Fitting a nanobody to a BsuBI/PstI family endonuclease

The site on this target, a BsuBI/PstI family type II restriction endonuclease from Nostocaceae, posed a problem of mixed chemistry. Aliphatic and aromatic side chains lay beside glutamates and an arginine, so a binder had to cover greasy surface without leaving nearby charges stranded.

Target sequence: MIEGELKTFSPGGQNVLIEKIINEFAQRFTPEGRLIYIGDTDEKFAHFNELALQDLGVTVDSHGKMPDVIIHYLKNNWLVLIEAVTSHGPINPKRKKELQSLFAEIKIPLVMVTAFLSRKAMVEYLADIAWETDVWIAEDATHLIHFNGEYLLQTYKL

Starting nanobody: QVQLVESGGGLVQPGGSLRLSCAASGIISSLSNMGWYRQAPGKQRELVARSSFLGIIEYADSVKGRFTISRDNDKSTVYLQMNSLKPEDTAVYYCNIAELNFESGKWKDSWGQGTQVTVSS

Predicted starting complex, target first:
């Protein structure tokens, strides 16, 4: 510990995006949702993450990679799995299957979200985003982009 | 509910330095934002500096390069080093600690009573 000085932890844009997910996405789309997991290379949240996953009854394969944020949206009983994309790819079809396998033993419906800081960041990965997932853009925090074509051709009510 | 006590304020000449400290009465979770706000007479309280729970540091434009926030999670203490003080920095400085409640996803704010900083012109 440096004497009274803040040890600056700056993993690029990922921590910024994770904070926006907790402060904006979660408040808007999963109000009063329970935070289950926050990805952290500093191990700052490791003990909490372990207890919350255990309380949920989730068994995690030690070789499986956890998503960056997990929220249990209690109102709908959804497990919302969120990737914060800054330097690795979005939820593509392979990752979607990995996440389905990782949580296969629980019977809570999964909702998968890829988060980006901006639309420009998303465009670099547009071709990779899996169908039946959502995209959240922190710059446009009030909206979701749905990668789901079923039942979506309709007018927008203003 | 934690109580926060600021110290280190006082009267200083322009160009001088002060170090503010804010001590919590109990243990503060590492899942906390810690910051300093100030309020001059007749003005709204404004953010001066904040250290987020993920280590992101934010400063008001008016204090960048002159003020430095730091925190010691083991001692539940947040500091504000104020250098090159100007008369415009005269205000009551308040400590804020916000803790994240994982069960509800809500933040719980605690505020100090404030400490006066006066920079004589």
């Amino acid at each position: 510990m440096i004497e009274g000085e803040l040890k600056t932890f700056s993993p690029g844009g990922q921590n910024v995006l994770i904070e926006k997910i907790i402060n904006e996405f979660a408040q808007r789309f999963t109000p009063e949702g329970r935070l289950i997991y926050i990805g952290d290379t500093d191990e700052k949240f490791a003990h909490f993450n372990e207890l919350a996953l255990q309380d949920l009854g989730v068994t995690v394969d030690s070789h499986g990679k956890m998503p960056d944020v997990i929220i249990h949206y209690l109102k709908n009983n959804w497990l919302v799995l969120i990737e914060a994309v800054t330097s690795h790819g979005p939820i593509n079809p392979k990752r979607k299957k990995e996440l389905q396998s990782l949580f296969a033993e629980i019977k809570i419906p999964l909702v998968m979200v890829t988060a980006f800081l901006s639309r420009k960041a998303m465009v670099e990965y547009l071709a990779d985003i899996a169908w039946e997932t959502d995209v959240w853009i922190a710059e446009d925090a009030t909206h979701l982009i749905h990668f789901n074509g079923e039942y979506l051709l309709q007018t927008y009510k203003l | 509910q934690v109580q926060l006590v600021e110290s280190g304020g006082g009267l200083v000449q322009p160009g001088g330095s002060l170090r503010l400290s804010c001590a919590a009465s109990g243990i503060i979770s590492s899942l906390s934002n810690m910051g300093w706000y100030r309020q001059a007479p007749g003005k709204q309280r404004e953010l001066v500096a904040r250290s987020s729970f993920l280590g992101i540091i934010e400063y008001a434009d008016s204090v960048k390069g002159r003020f430095t926030i730091s925190r010691d999670n083991d001692k539940s203490t947040v500091y504000l080093q104020m250098n090159s003080l100007k008369p415009e920095d005269t205000a009551v400085y308040y400590c804020n600690i916000a803790e994240l409640n994982f069960e509800s996803g809500k933040w719980k704010d605690s505020w100090g009573q404030g400490t006066q900083v006066t920079v004589s012109s």

Both chains are numbered sequentially, without an antibody numbering scheme. Every structure and outcome here was computed rather than measured.

At the start, the nanobody's CDR2 lay against the target helix carrying Asn15, Glu19 and Ile22, while CDR1 touched target Phe45. CDR3 reached the target's Arg34 and Leu35 on a strand, and Glu32 in the preceding loop. Each variant was compared with the baseline, the best design up to that point.

1. Leu31Met with Ser104Gly was predicted to be indistinguishable from the baseline. In CDR1, methionine kept leucine's contact with target Phe45 and added Ile38. In CDR3, Ser104 had only grazed the target, whereas glycine made a backbone hydrogen bond with its Gly33. However, the pose shifted, costing binder Leu100 and Phe102 some packing and breaking the salt bridge from binder Lys106 to target Glu32. Gains and losses may have cancelled, and neither edit was kept.

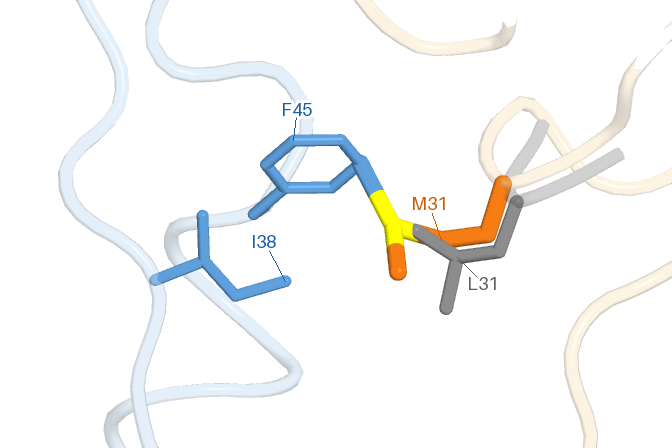
Leu31Met beside target Ile38 and Phe45, with the old side chain gray, the new one orange and target residues blue. Here and below, any dashes link polar atoms that lie close in one sampled model; a bond that most other predictions lack is treated as absent in the text.

2. Ser51Thr was binding-neutral in the prediction. Neither side chain at this CDR2 position touched the target consistently, so the added methyl had little to offer. The binder's Lys106 again lost its salt bridge, at no evident cost. Ser51 stayed.

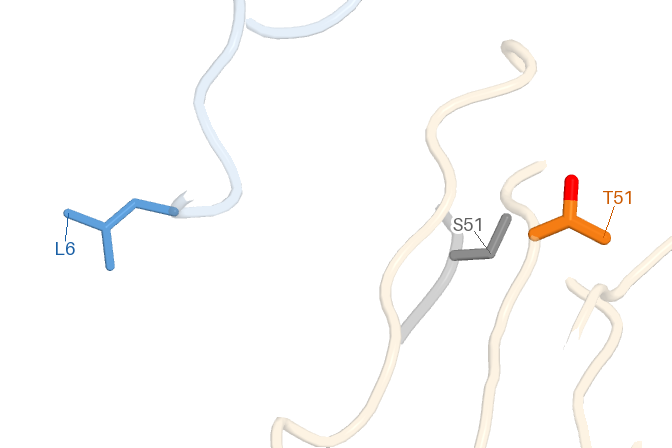
Ser51Thr, shown with target Leu6.

3. For Lys106Tyr with Trp107Phe, the computed verdict was an impaired binder. In CDR3, lysine had paired with target Glu32, and tryptophan had hydrogen-bonded to target Asn23. The variant could not be placed reliably, so its contacts were unknown. It lacked both the positive charge and the indole NH, and either loss could have mattered. Both edits were dropped.

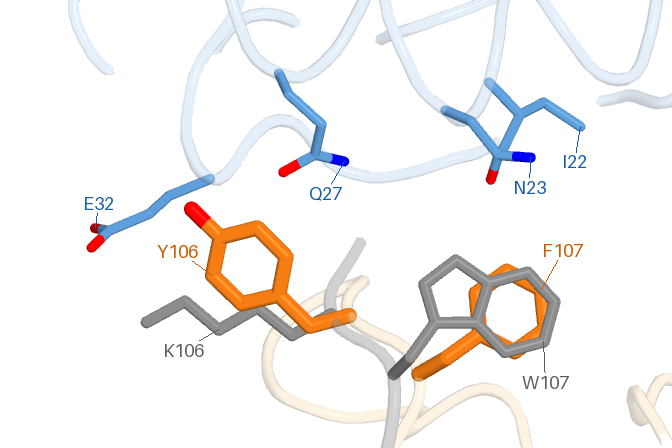
Lys106Tyr and Trp107Phe laid onto the earlier design's pose, with target Ile22, Asn23, Gln27 and Glu32.

4. Ser52Phe appeared detrimental to predicted binding and was discarded. This CDR2 serine had hydrogen-bonded to target Glu19, and no convincing pose emerged without it. A phenyl ring cannot donate that bond, and it probably crowded the helix as well.

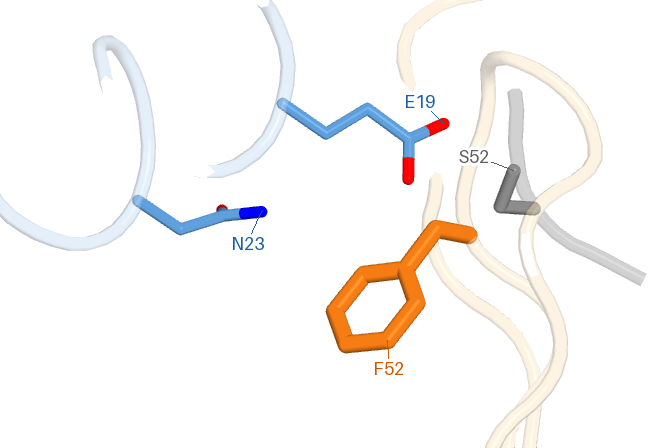
Ser52Phe near target Glu19 and Asn23.

5. The binder with Phe53Asn was modelled as far weaker than the baseline. The CDR2 ring had packed against target Glu19, Ile22 and Phe45, spanning two helices, while its backbone bonded to target Lys44. The variant found no dependable placement. A small polar amide was presumably a poor substitute for that broad nonpolar surface, and Phe53 remained.

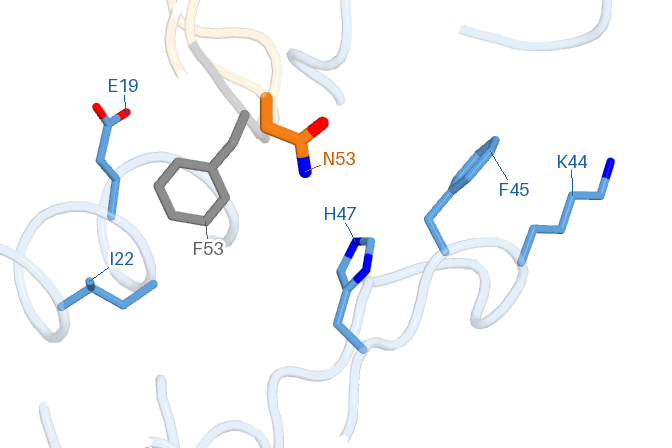
Phe53Asn among target Glu19, Ile22, Lys44, Phe45 and His47.

6. According to the structural model, Leu100Met left binding about the same. Leucine in CDR3 had rested on target Leu35, while methionine merely brushed target Ile22. Binder Phe102 also lost its backbone bond to Leu35 and its packing on Leu35 and Ile38. The contacts did not explain why this cost so little. Leucine was retained.

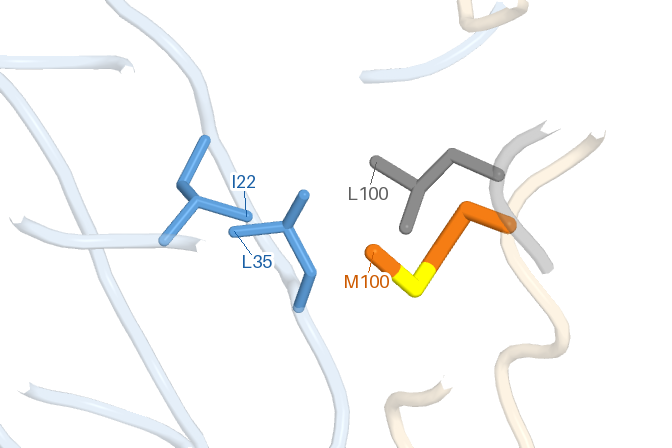
Leu100Met with target Ile22 and Leu35.

7. Phe53Ile with Leu100Trp was predicted to bind far more loosely than the baseline. The original binder residues had covered target Glu19, Ile22, Phe45 and Leu35, but the variant's position was unresolved. Isoleucine may have been unable to replace a flat ring, or tryptophan may have been too bulky beside the strand. The effects could not be separated, and neither edit survived.

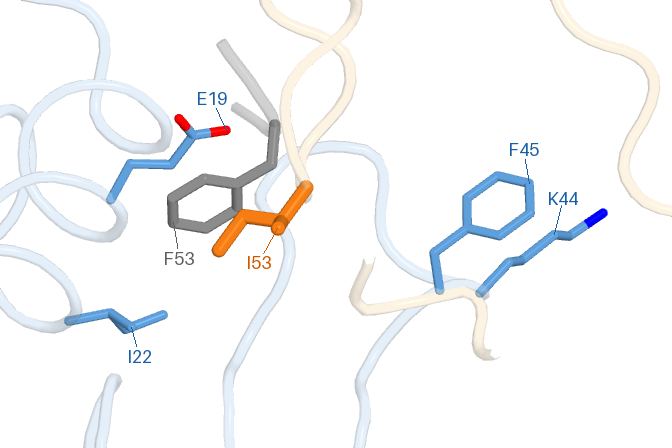
Phe53Ile with target Glu19, Ile22, Lys44 and Phe45.

8. Phe102Leu was neutral for computed binding. Leucine preserved the CDR3 ring's packing on target Leu35 and Phe48, but not the Ile38 contact or the backbone bond to Leu35. Binder Lys106 also lost its salt bridge. A smaller hydrophobe apparently sufficed here, though the baseline kept phenylalanine.

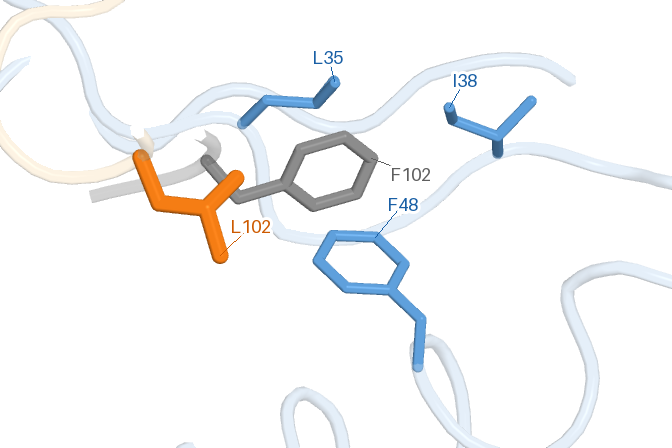
Phe102Leu against target Leu35, Ile38 and Phe48.

9. Leu31Phe with Ser52Asp yielded a severely impaired binder in the prediction. Leucine had packed on target Phe45 and serine had bonded to target Glu19, whereas the variant gave no trustworthy complex. Placing a carboxylate beside Glu19 seemed the likelier problem, although the new ring could not be cleared of blame. Both edits were set aside.

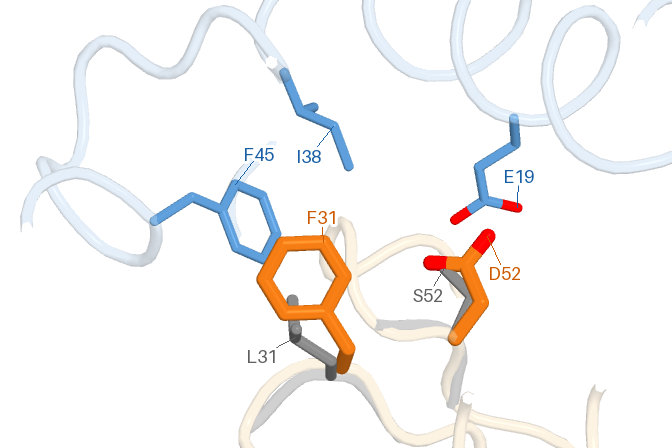
Leu31Phe and Ser52Asp laid onto the earlier design's pose, with target Glu19, Ile38 and Phe45.

10. Leu31Tyr with Glu103Asp appeared beneficial to predicted binding. In a shifted pose, tyrosine extended the CDR1 packing from target Phe45 to Phe48, as might suit a ring among aromatic neighbours. In CDR3, the shorter aspartate gave up glutamate's packing on target Arg34 but held the salt bridge. Neither edit could be credited alone, and both entered the new baseline.

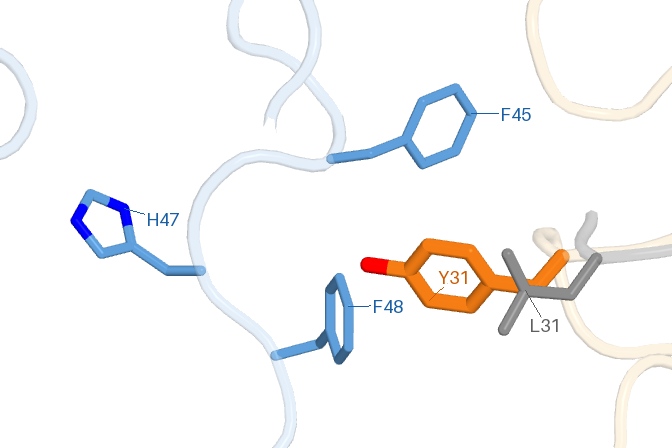
Leu31Tyr beside target Phe45, His47 and Phe48.

11. The binder with Ile57Val and Phe102Ile was computed to be much weaker than this baseline. Position 57 in CDR2 went from no regular contact to a glancing one with target Phe9. Ile102 kept the backbone bond to target Leu35, but exchanged packing on Leu35, Ile38 and Phe48 for polar Asn49. As the pose moved, binder Ser52 and Phe53 lost their contacts with target Glu19. Since leucine had been tolerated at 102, isoleucine's beta branching was a possible cause, though Val57 might have contributed. Neither edit was adopted.

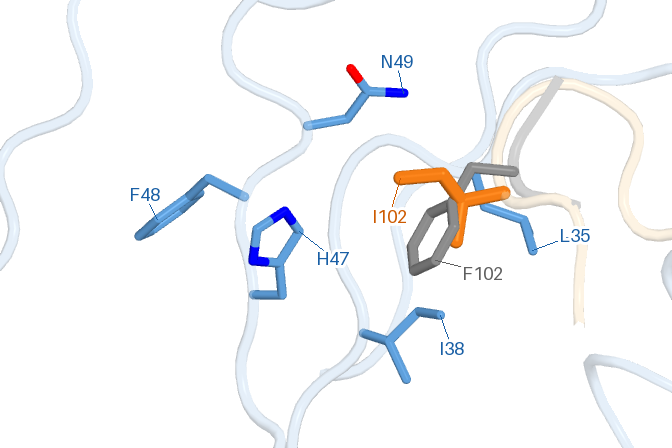
Phe102Ile with target Leu35, Ile38, His47, Phe48 and Asn49.

12. In the model, Arg50Glu with Phe102Met left binding essentially unchanged. Binder Arg50 had formed a salt bridge with target Glu19 in the baseline, and glutamate made no lasting contact. Methionine retained the backbone bond to target Leu35 and the packing on Leu35 and Ile38, losing Phe48. The pose adjusted: binder Tyr31 gained target His47 and binder Asp103 bonded to target Asn49, while binder Leu54 left target Phe45. These exchanges may have balanced, and the baseline stood.

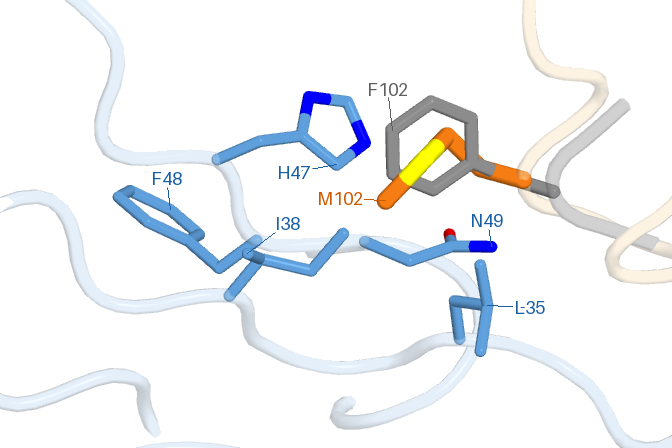
Phe102Met with target Leu35, Ile38, His47, Phe48 and Asn49.

13. Ser52Asn was predicted to be far looser than the baseline and was rejected. Serine's bond to target Glu19 gave way to a complex with no well-defined pose. Asparagine can donate hydrogen bonds, so polarity alone was apparently insufficient. Taken with the phenylalanine and aspartate variants, this suggested a tight space suited to a small hydroxyl.

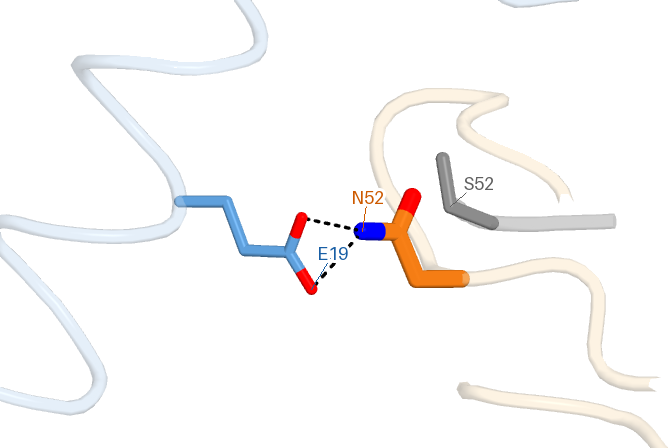
Ser52Asn next to target Glu19.

14. Ile56Phe with Leu100Ile was a large loss for computed binding. Ile56 in CDR2 had lain against target Asn15, Val16 and Glu19, and Leu100 against target Leu35. The variant could not be positioned with confidence. The larger ring may have crowded the helix, or the altered branching may have disturbed CDR3. Neither edit was carried forward.

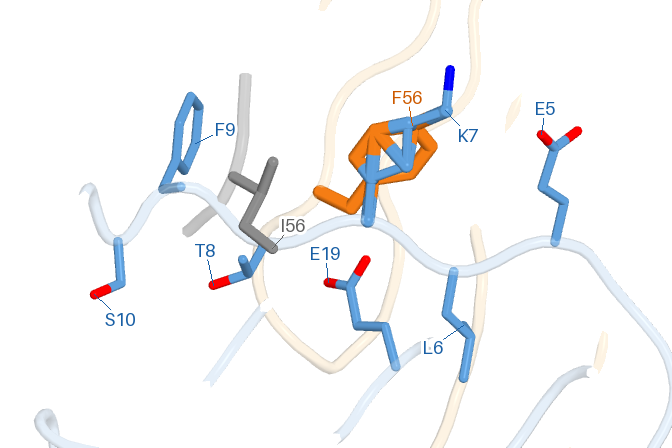
Ile56Phe with target Glu5 through Ser10 and Glu19.

15. For Gly105Thr, the predicted verdict was an improved binder. Threonine preserved the CDR3 glycine's backbone bond to target Gln27, and its hydroxyl added a hydrogen bond to the backbone of target Gly33. The pose shifted and binder Leu100 left target Leu35. The new bond probably outweighed that loss, perhaps helped by a less flexible loop. This variant became the baseline.

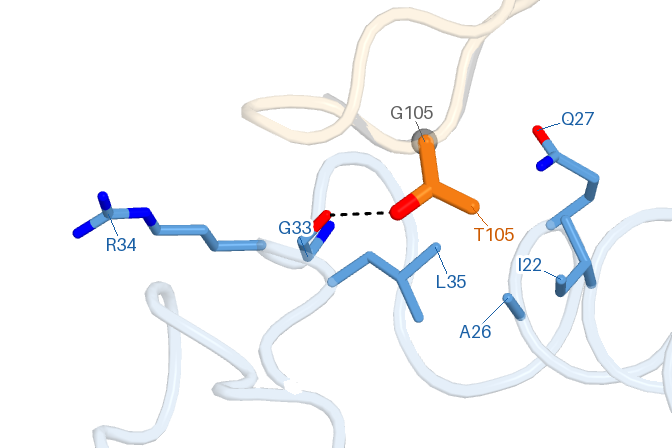
Gly105Thr with target Ile22, Ala26, Gln27, Gly33, Arg34 and Leu35.

The best design carried Leu31Tyr, Glu103Asp and Gly105Thr. It was predicted to bind far better than the starting nanobody, although confidence in its interface was only moderate.

Final nanobody: QVQLVESGGGLVQPGGSLRLSCAASGIISSYSNMGWYRQAPGKQRELVARSSFLGIIEYADSVKGRFTISRDNDKSTVYLQMNSLKPEDTAVYYCNIAELNFDSTKWKDSWGQGTQVTVSS

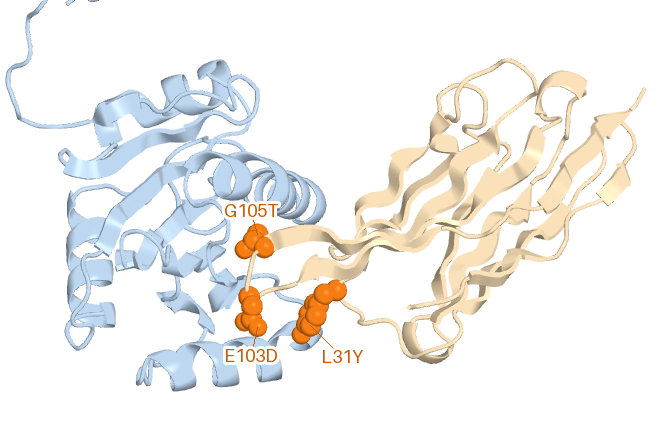
The final complex, with the target pale blue, the binder pale orange and side chains that differ from the start as orange spheres.

Against the target's Glu19 helix, the predictions favored a closely fitted CDR2: a small hydroxyl at 52, an aromatic ring at 53 covering target Ile22, and aliphatic packing from Leu54 (never varied) and Ile56. In CDR3 they favored a hydrophobe at 102 against target Leu35, whether phenylalanine, leucine or methionine, and threonine at 105 bonding to the target's backbone. Tyrosine at 31 over target Phe45 and aspartate at 103 facing target Arg34 were favored as a pair. Lys106 and Trp107 were best left beside target Glu32 and Asn23, although the lysine's salt bridge seemed dispensable. The clearest things to avoid were larger side chains at 52 and a small polar residue at 53. Isoleucine at 53, 100 or 102, tryptophan at 100 and phenylalanine at 56 were also suspect, but each was seen only alongside another edit.